Engineer: The target is the peptidase M12B domain of zinc metalloproteinase-disintegrin-like 4a from Crotalus adamanteus.

Target sequence: KYVKLFLVADYIMYLKYGRNLTAVRTRMYDIVNVITPIYHRMNIHVALVGLEIWSNTDKIIVQSSADVTLNLFGNWRATDLLRRKSHDNAQLLTGINFNGPTAGLAYLGGICNTMYSAGIVQDHSKIHHLVAIAMAHEMGHNLGMDHDKDTCTCGTRPCVMAGALSCEASFLFSDCSQKDHREFLIKNMPQCILKKP

Starting minibinder: GREEKKERLLREIIALIARSGNKEAKRILRKYRRKAKKAKSKKERDEAAKDMLKELVPFIWREKRKGMTDFIRRLEPLFYKLTVFFFSE

Analyst: All structures and binding outcomes here are computed predictions, not measurements.

Engineer: What happens with K to H at binder position 5 and W to Y at 61?

Analyst: Computed binding goes down sharply. In helix 1, H5 loses the salt bridge to target D67. In helix 3, Y61 keeps target F184 and N188 and gains backbone hydrogen bonds, but its smaller ring misses P190. Either mutation could be responsible.

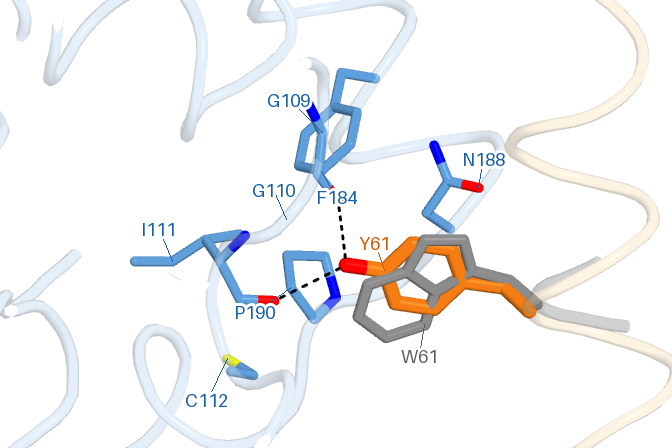
W to Y at 61 near target F184, N188 and P190, with the old side chain gray, the new orange and target residues blue. These views use one predicted model apiece and draw its polar contacts as dashes; the discussion ignores those that don't recur across predictions.

Engineer: And E to K at 76 with F to Y at 79, in helix 4?

Analyst: This design is predicted to bind far worse. K76 still rests against target Y116 but loses glutamate's hydrogen bond to N113. Either ring at 79 only grazes target L108, making 76 the likelier cause.

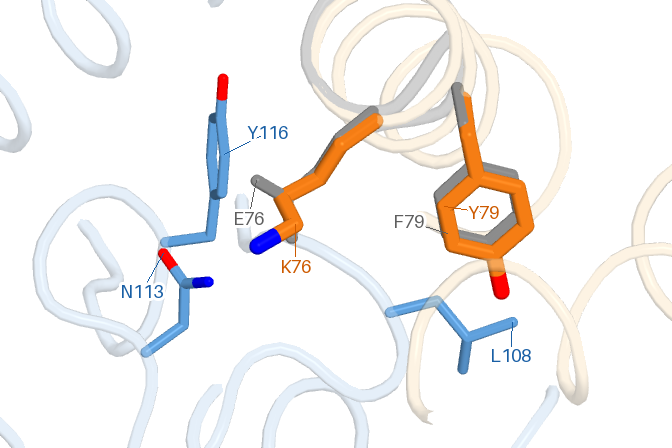
E to K at 76 and F to Y at 79, near target L108, N113 and Y116.

Engineer: What about T to Y at 83 in helix 4, with S to Q at 88 in the tail?

Analyst: The pair is predicted to be very damaging, with no reliable placement. Binder T83 and S88 ordinarily hydrogen-bond to the target backbone at L108 and A106, respectively. Larger side chains may not fit so close.

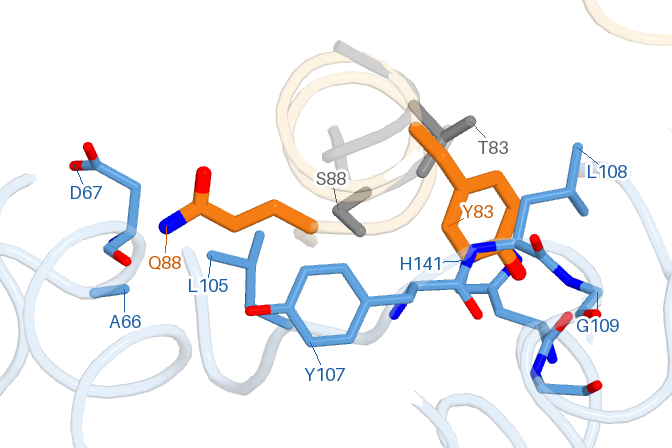
T to Y at 83 and S to Q at 88, overlaid on the earlier pose near target L105 and L108.

Engineer: K to H at 54 in helix 3, plus P to F at 77 in helix 4?

Analyst: That is expected to reduce affinity greatly. H54 replaces the salt bridge to target D146 with a hydrogen bond, and binder K50 loses its bridge there too. Position 77 merely brushes target Y116 either way, so lost charge pairing is a plausible cause.

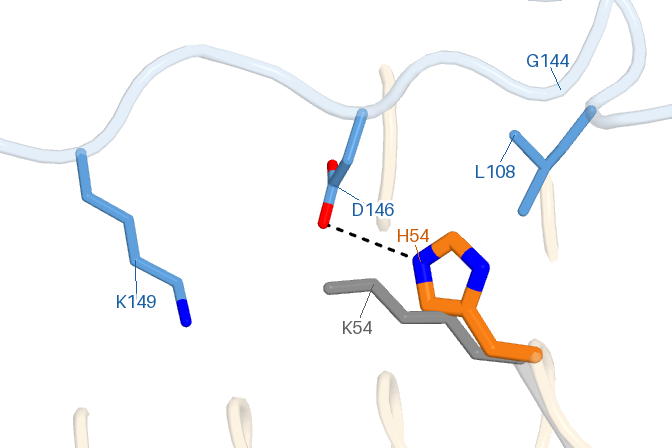
K to H at 54, beside target D146 and K149.

Engineer: R to Q at 65 in helix 3, and F to V at 87 in helix 4?

Analyst: Computed binding falls steeply. The shorter Q65 loses the hydrogen bond to target N188's backbone. V87 keeps its backbone bonds and target L108, but packs against H141 instead of D146. The two effects cannot be separated.

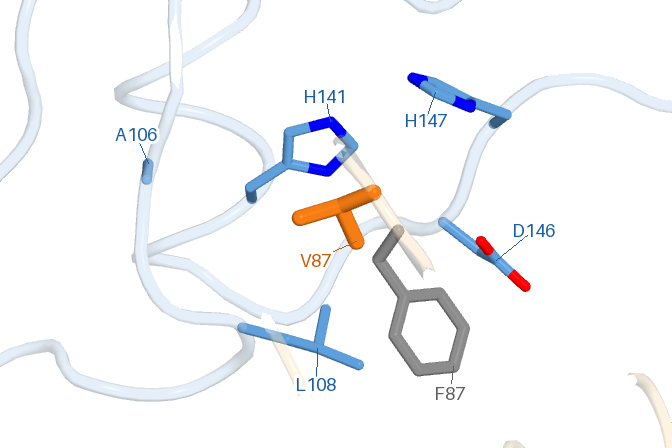
F to V at 87, among target L108, H141 and D146.

Engineer: How about V to N at 57 and Y to T at 80?

Analyst: The design is predicted to bind much worse, and its pose is uncertain. In the incumbent, helix 3's V57 meets target F184, while helix 4's Y80 lies across target Y107, G109, G110 and Y116. Small polar replacements probably cover these surfaces poorly.

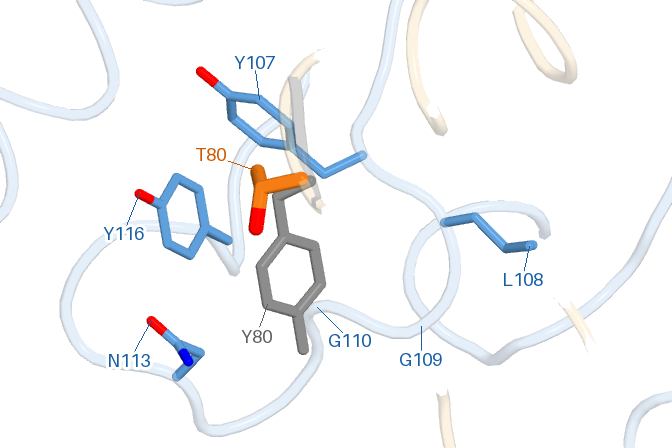
Y to T at 80, overlaid on the earlier pose near target Y107 and Y116.

Engineer: K to F at 64 in helix 3, with Y to F at 80?

Analyst: These mutations are expected to reduce affinity severely, and no dependable pose emerges. F80 lacks the hydroxyl that bonds to target G109's backbone. That may matter, although replacing K64, which skims target N113, could also contribute.

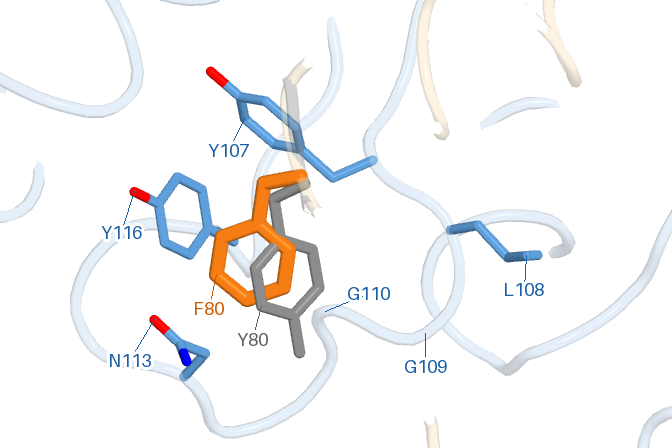
Y to F at 80, overlaid on the earlier pose near target G109 and Y116.

Engineer: T to L at 83 and F to Y at 87?

Analyst: Predicted binding is far worse, without a trustworthy pose. Leucine cannot make threonine's side-chain hydrogen bond to target L108, and tyrosine's extra hydroxyl might crowd the spot where F87 meets target L108 and D146.

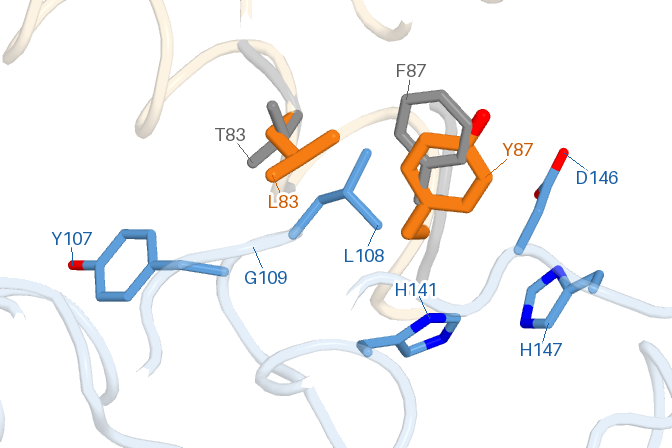
T to L at 83 and F to Y at 87, overlaid on the earlier pose near target L108 and D146.

Engineer: E to R at 47 in helix 3, with E to N at 89 in the tail?

Analyst: This is expected to enhance affinity, and becomes the incumbent. R47 gives up the salt bridge to target K149, while position 89 trades a backbone bond to target H147 for packing against H137. Binder S88 now bonds to H147 in place of F87, and V57 reaches target L108. The rearranged tail may help, but neither mutation is tested alone.

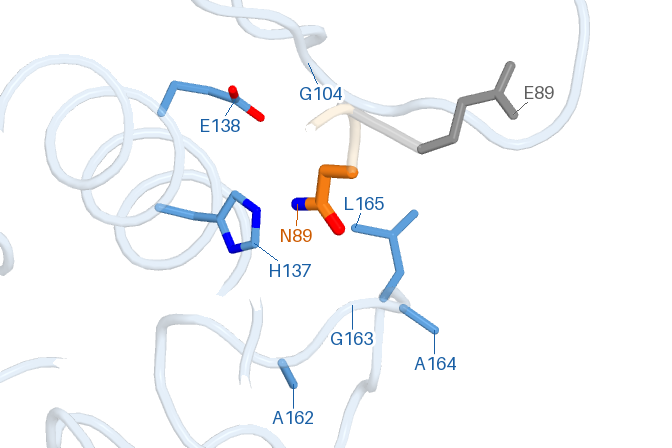
E to N at 89 near target H137 and E138, with the old binder overlaid on the new pose.

Engineer: From there, K to R at 54 and E to R at 76?

Analyst: Computed binding drops a long way. R54 leaves target D146 for G144 and D180, and R76 loses the bond to target N113. Positive charge alone apparently does not preserve the pairing with D146.

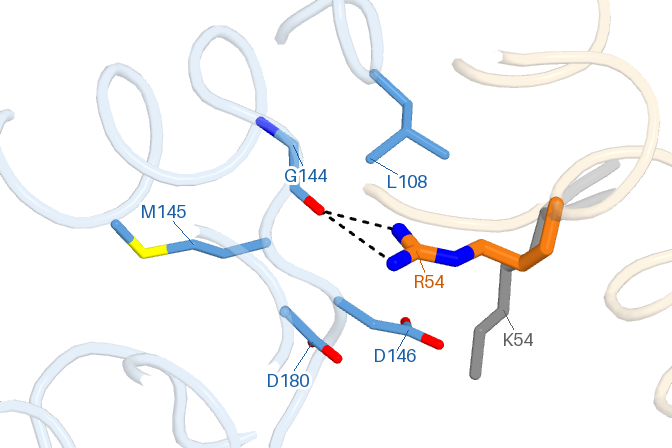
K to R at 54, near target G144, D146 and D180.

Engineer: K to E at 5 and N to R at 89?

Analyst: The pair is predicted to be tolerated, with binding about unchanged, so the incumbent stays. R89 adds hydrogen bonds to target H137, A162 and A164, while binder positions 5 and 85 both lose target D67. Gains and losses may cancel.

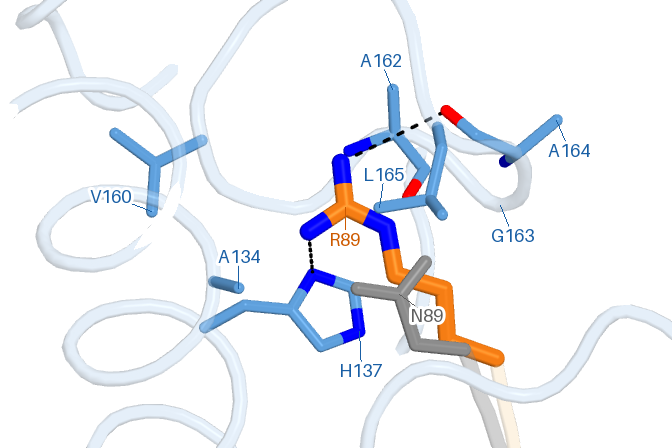
N to R at 89, near target H137, A162 and A164.

Engineer: R to F at 2 in helix 1, and V to A at 84 in helix 4?

Analyst: This design is predicted to bind better, and both mutations carry forward. Neither residue at 2 holds a steady target contact. A84 keeps target L105 and Y107 but drops L70, and binder R47 takes over from K50 in bridging to target D146. Alanine may seat the helix more comfortably, though the contacts don't clearly explain the gain.

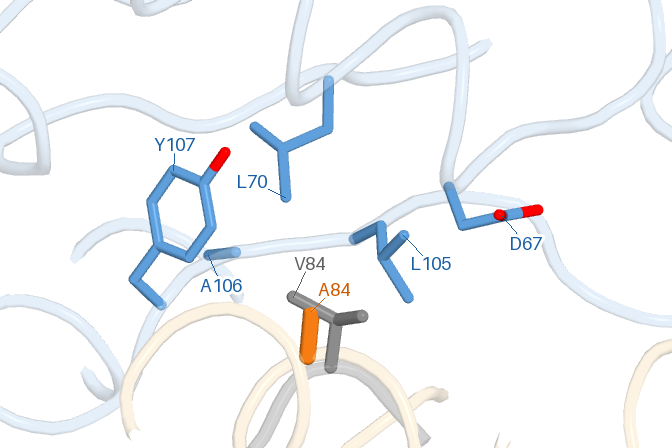
V to A at 84, near target L70, L105 and Y107.

Engineer: T to S at 83, with A back to V at 84?

Analyst: Computed binding goes down. S83 keeps the hydrogen bond to target L108 but, lacking threonine's methyl, loses the packing. V84 touches target L105 and Y107 as alanine does. The missing methyl or valine's bulk could be to blame.

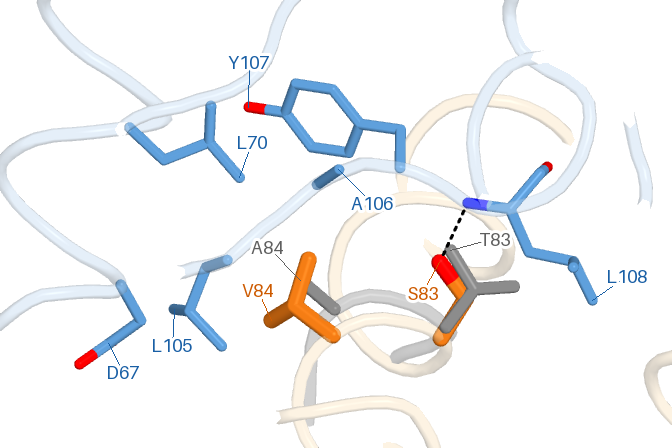
T to S at 83 and A to V at 84, near target L105, Y107 and L108.

Engineer: Y to M at 80 and K to S at neighboring 81?

Analyst: That is expected to reduce affinity. M80 retains target Y107 and Y116 but loses G110 and the bond to G109, suggesting it only partly replaces tyrosine. Position 81 has marginal contact before and after.

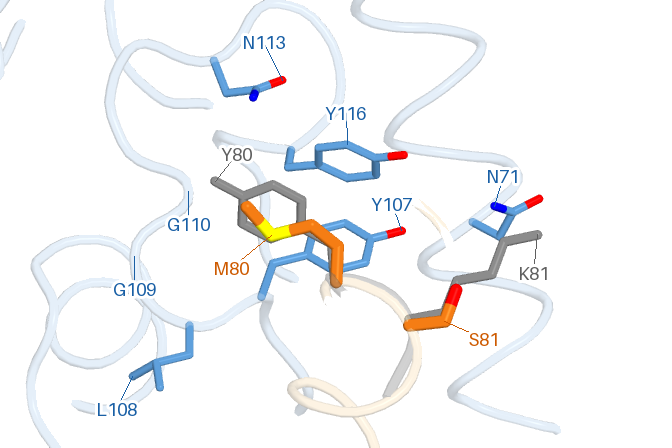
Y to M at 80 and K to S at 81, near target N71, Y107 and Y116.

Engineer: K to N at 54 with Y to I at 80?

Analyst: Together they are predicted to be highly damaging, leaving the placement unresolved. Neutral asparagine cannot form a salt bridge with target D146, and isoleucine has neither the ring nor the hydroxyl of binder Y80.

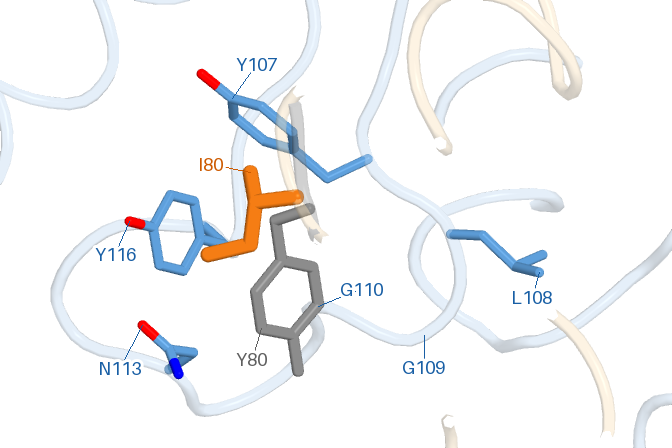
Y to I at 80, overlaid on the earlier pose near target Y107, G109 and Y116.

Engineer: E to K at 76 and F to R at 87?

Analyst: Predicted binding is far below the incumbent's, with no convincing pose. K76 presumably forfeits the bond to target N113 again, while R87 puts a flexible, charged chain where a ring fits against target L108, H141 and D146.

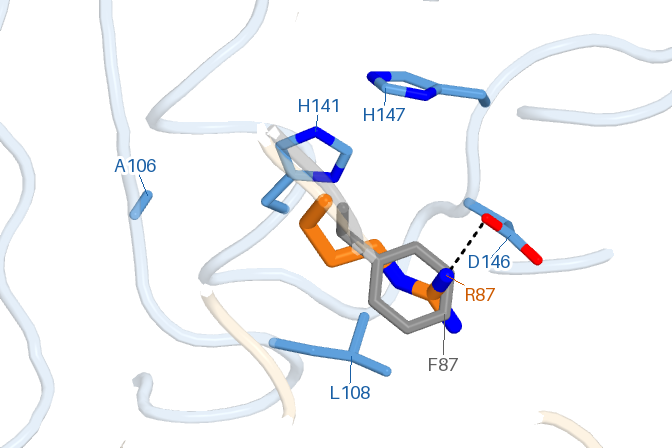
F to R at 87, near target L108, H141 and D146.

Engineer: Which design comes out best?

Analyst: The one carrying R to F at 2, E to R at 47, V to A at 84 and E to N at 89. It is predicted to bind far better than the start, with a confidently modelled interface.

Its sequence: GFEEKKERLLREIIALIARSGNKEAKRILRKYRRKAKKAKSKKERDRAAKDMLKELVPFIWREKRKGMTDFIRRLEPLFYKLTAFFFSN

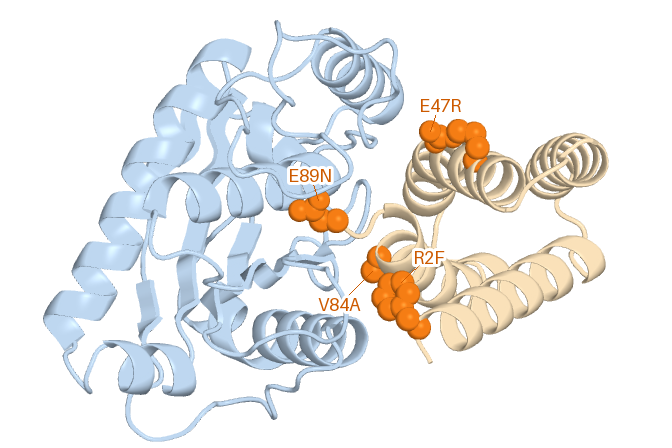
The whole final complex, with the target pale blue, the binder pale orange and mutated side chains as orange spheres.

Engineer: What does this target want from a binder?

Analyst: The predictions favor helix 4 lying along target L105 to G110, with tyrosine at 80 and threonine at 83 each packing and hydrogen-bonding, a small alanine at 84 and phenylalanine at 87. Glutamate at 76 supplies the bond to target N113. On helix 3, they favor lysine at 54 for target D146, hydrophobic V57 and W61 against target F184, and arginine at 65 reaching target N188. The tail appears to accept asparagine or arginine at 89.

They disfavor designs with positive charge at 76, bulk at 83, or any tested replacement at 54, 80 or 87. Because the mutations come in pairs, each single-position preference remains an inference.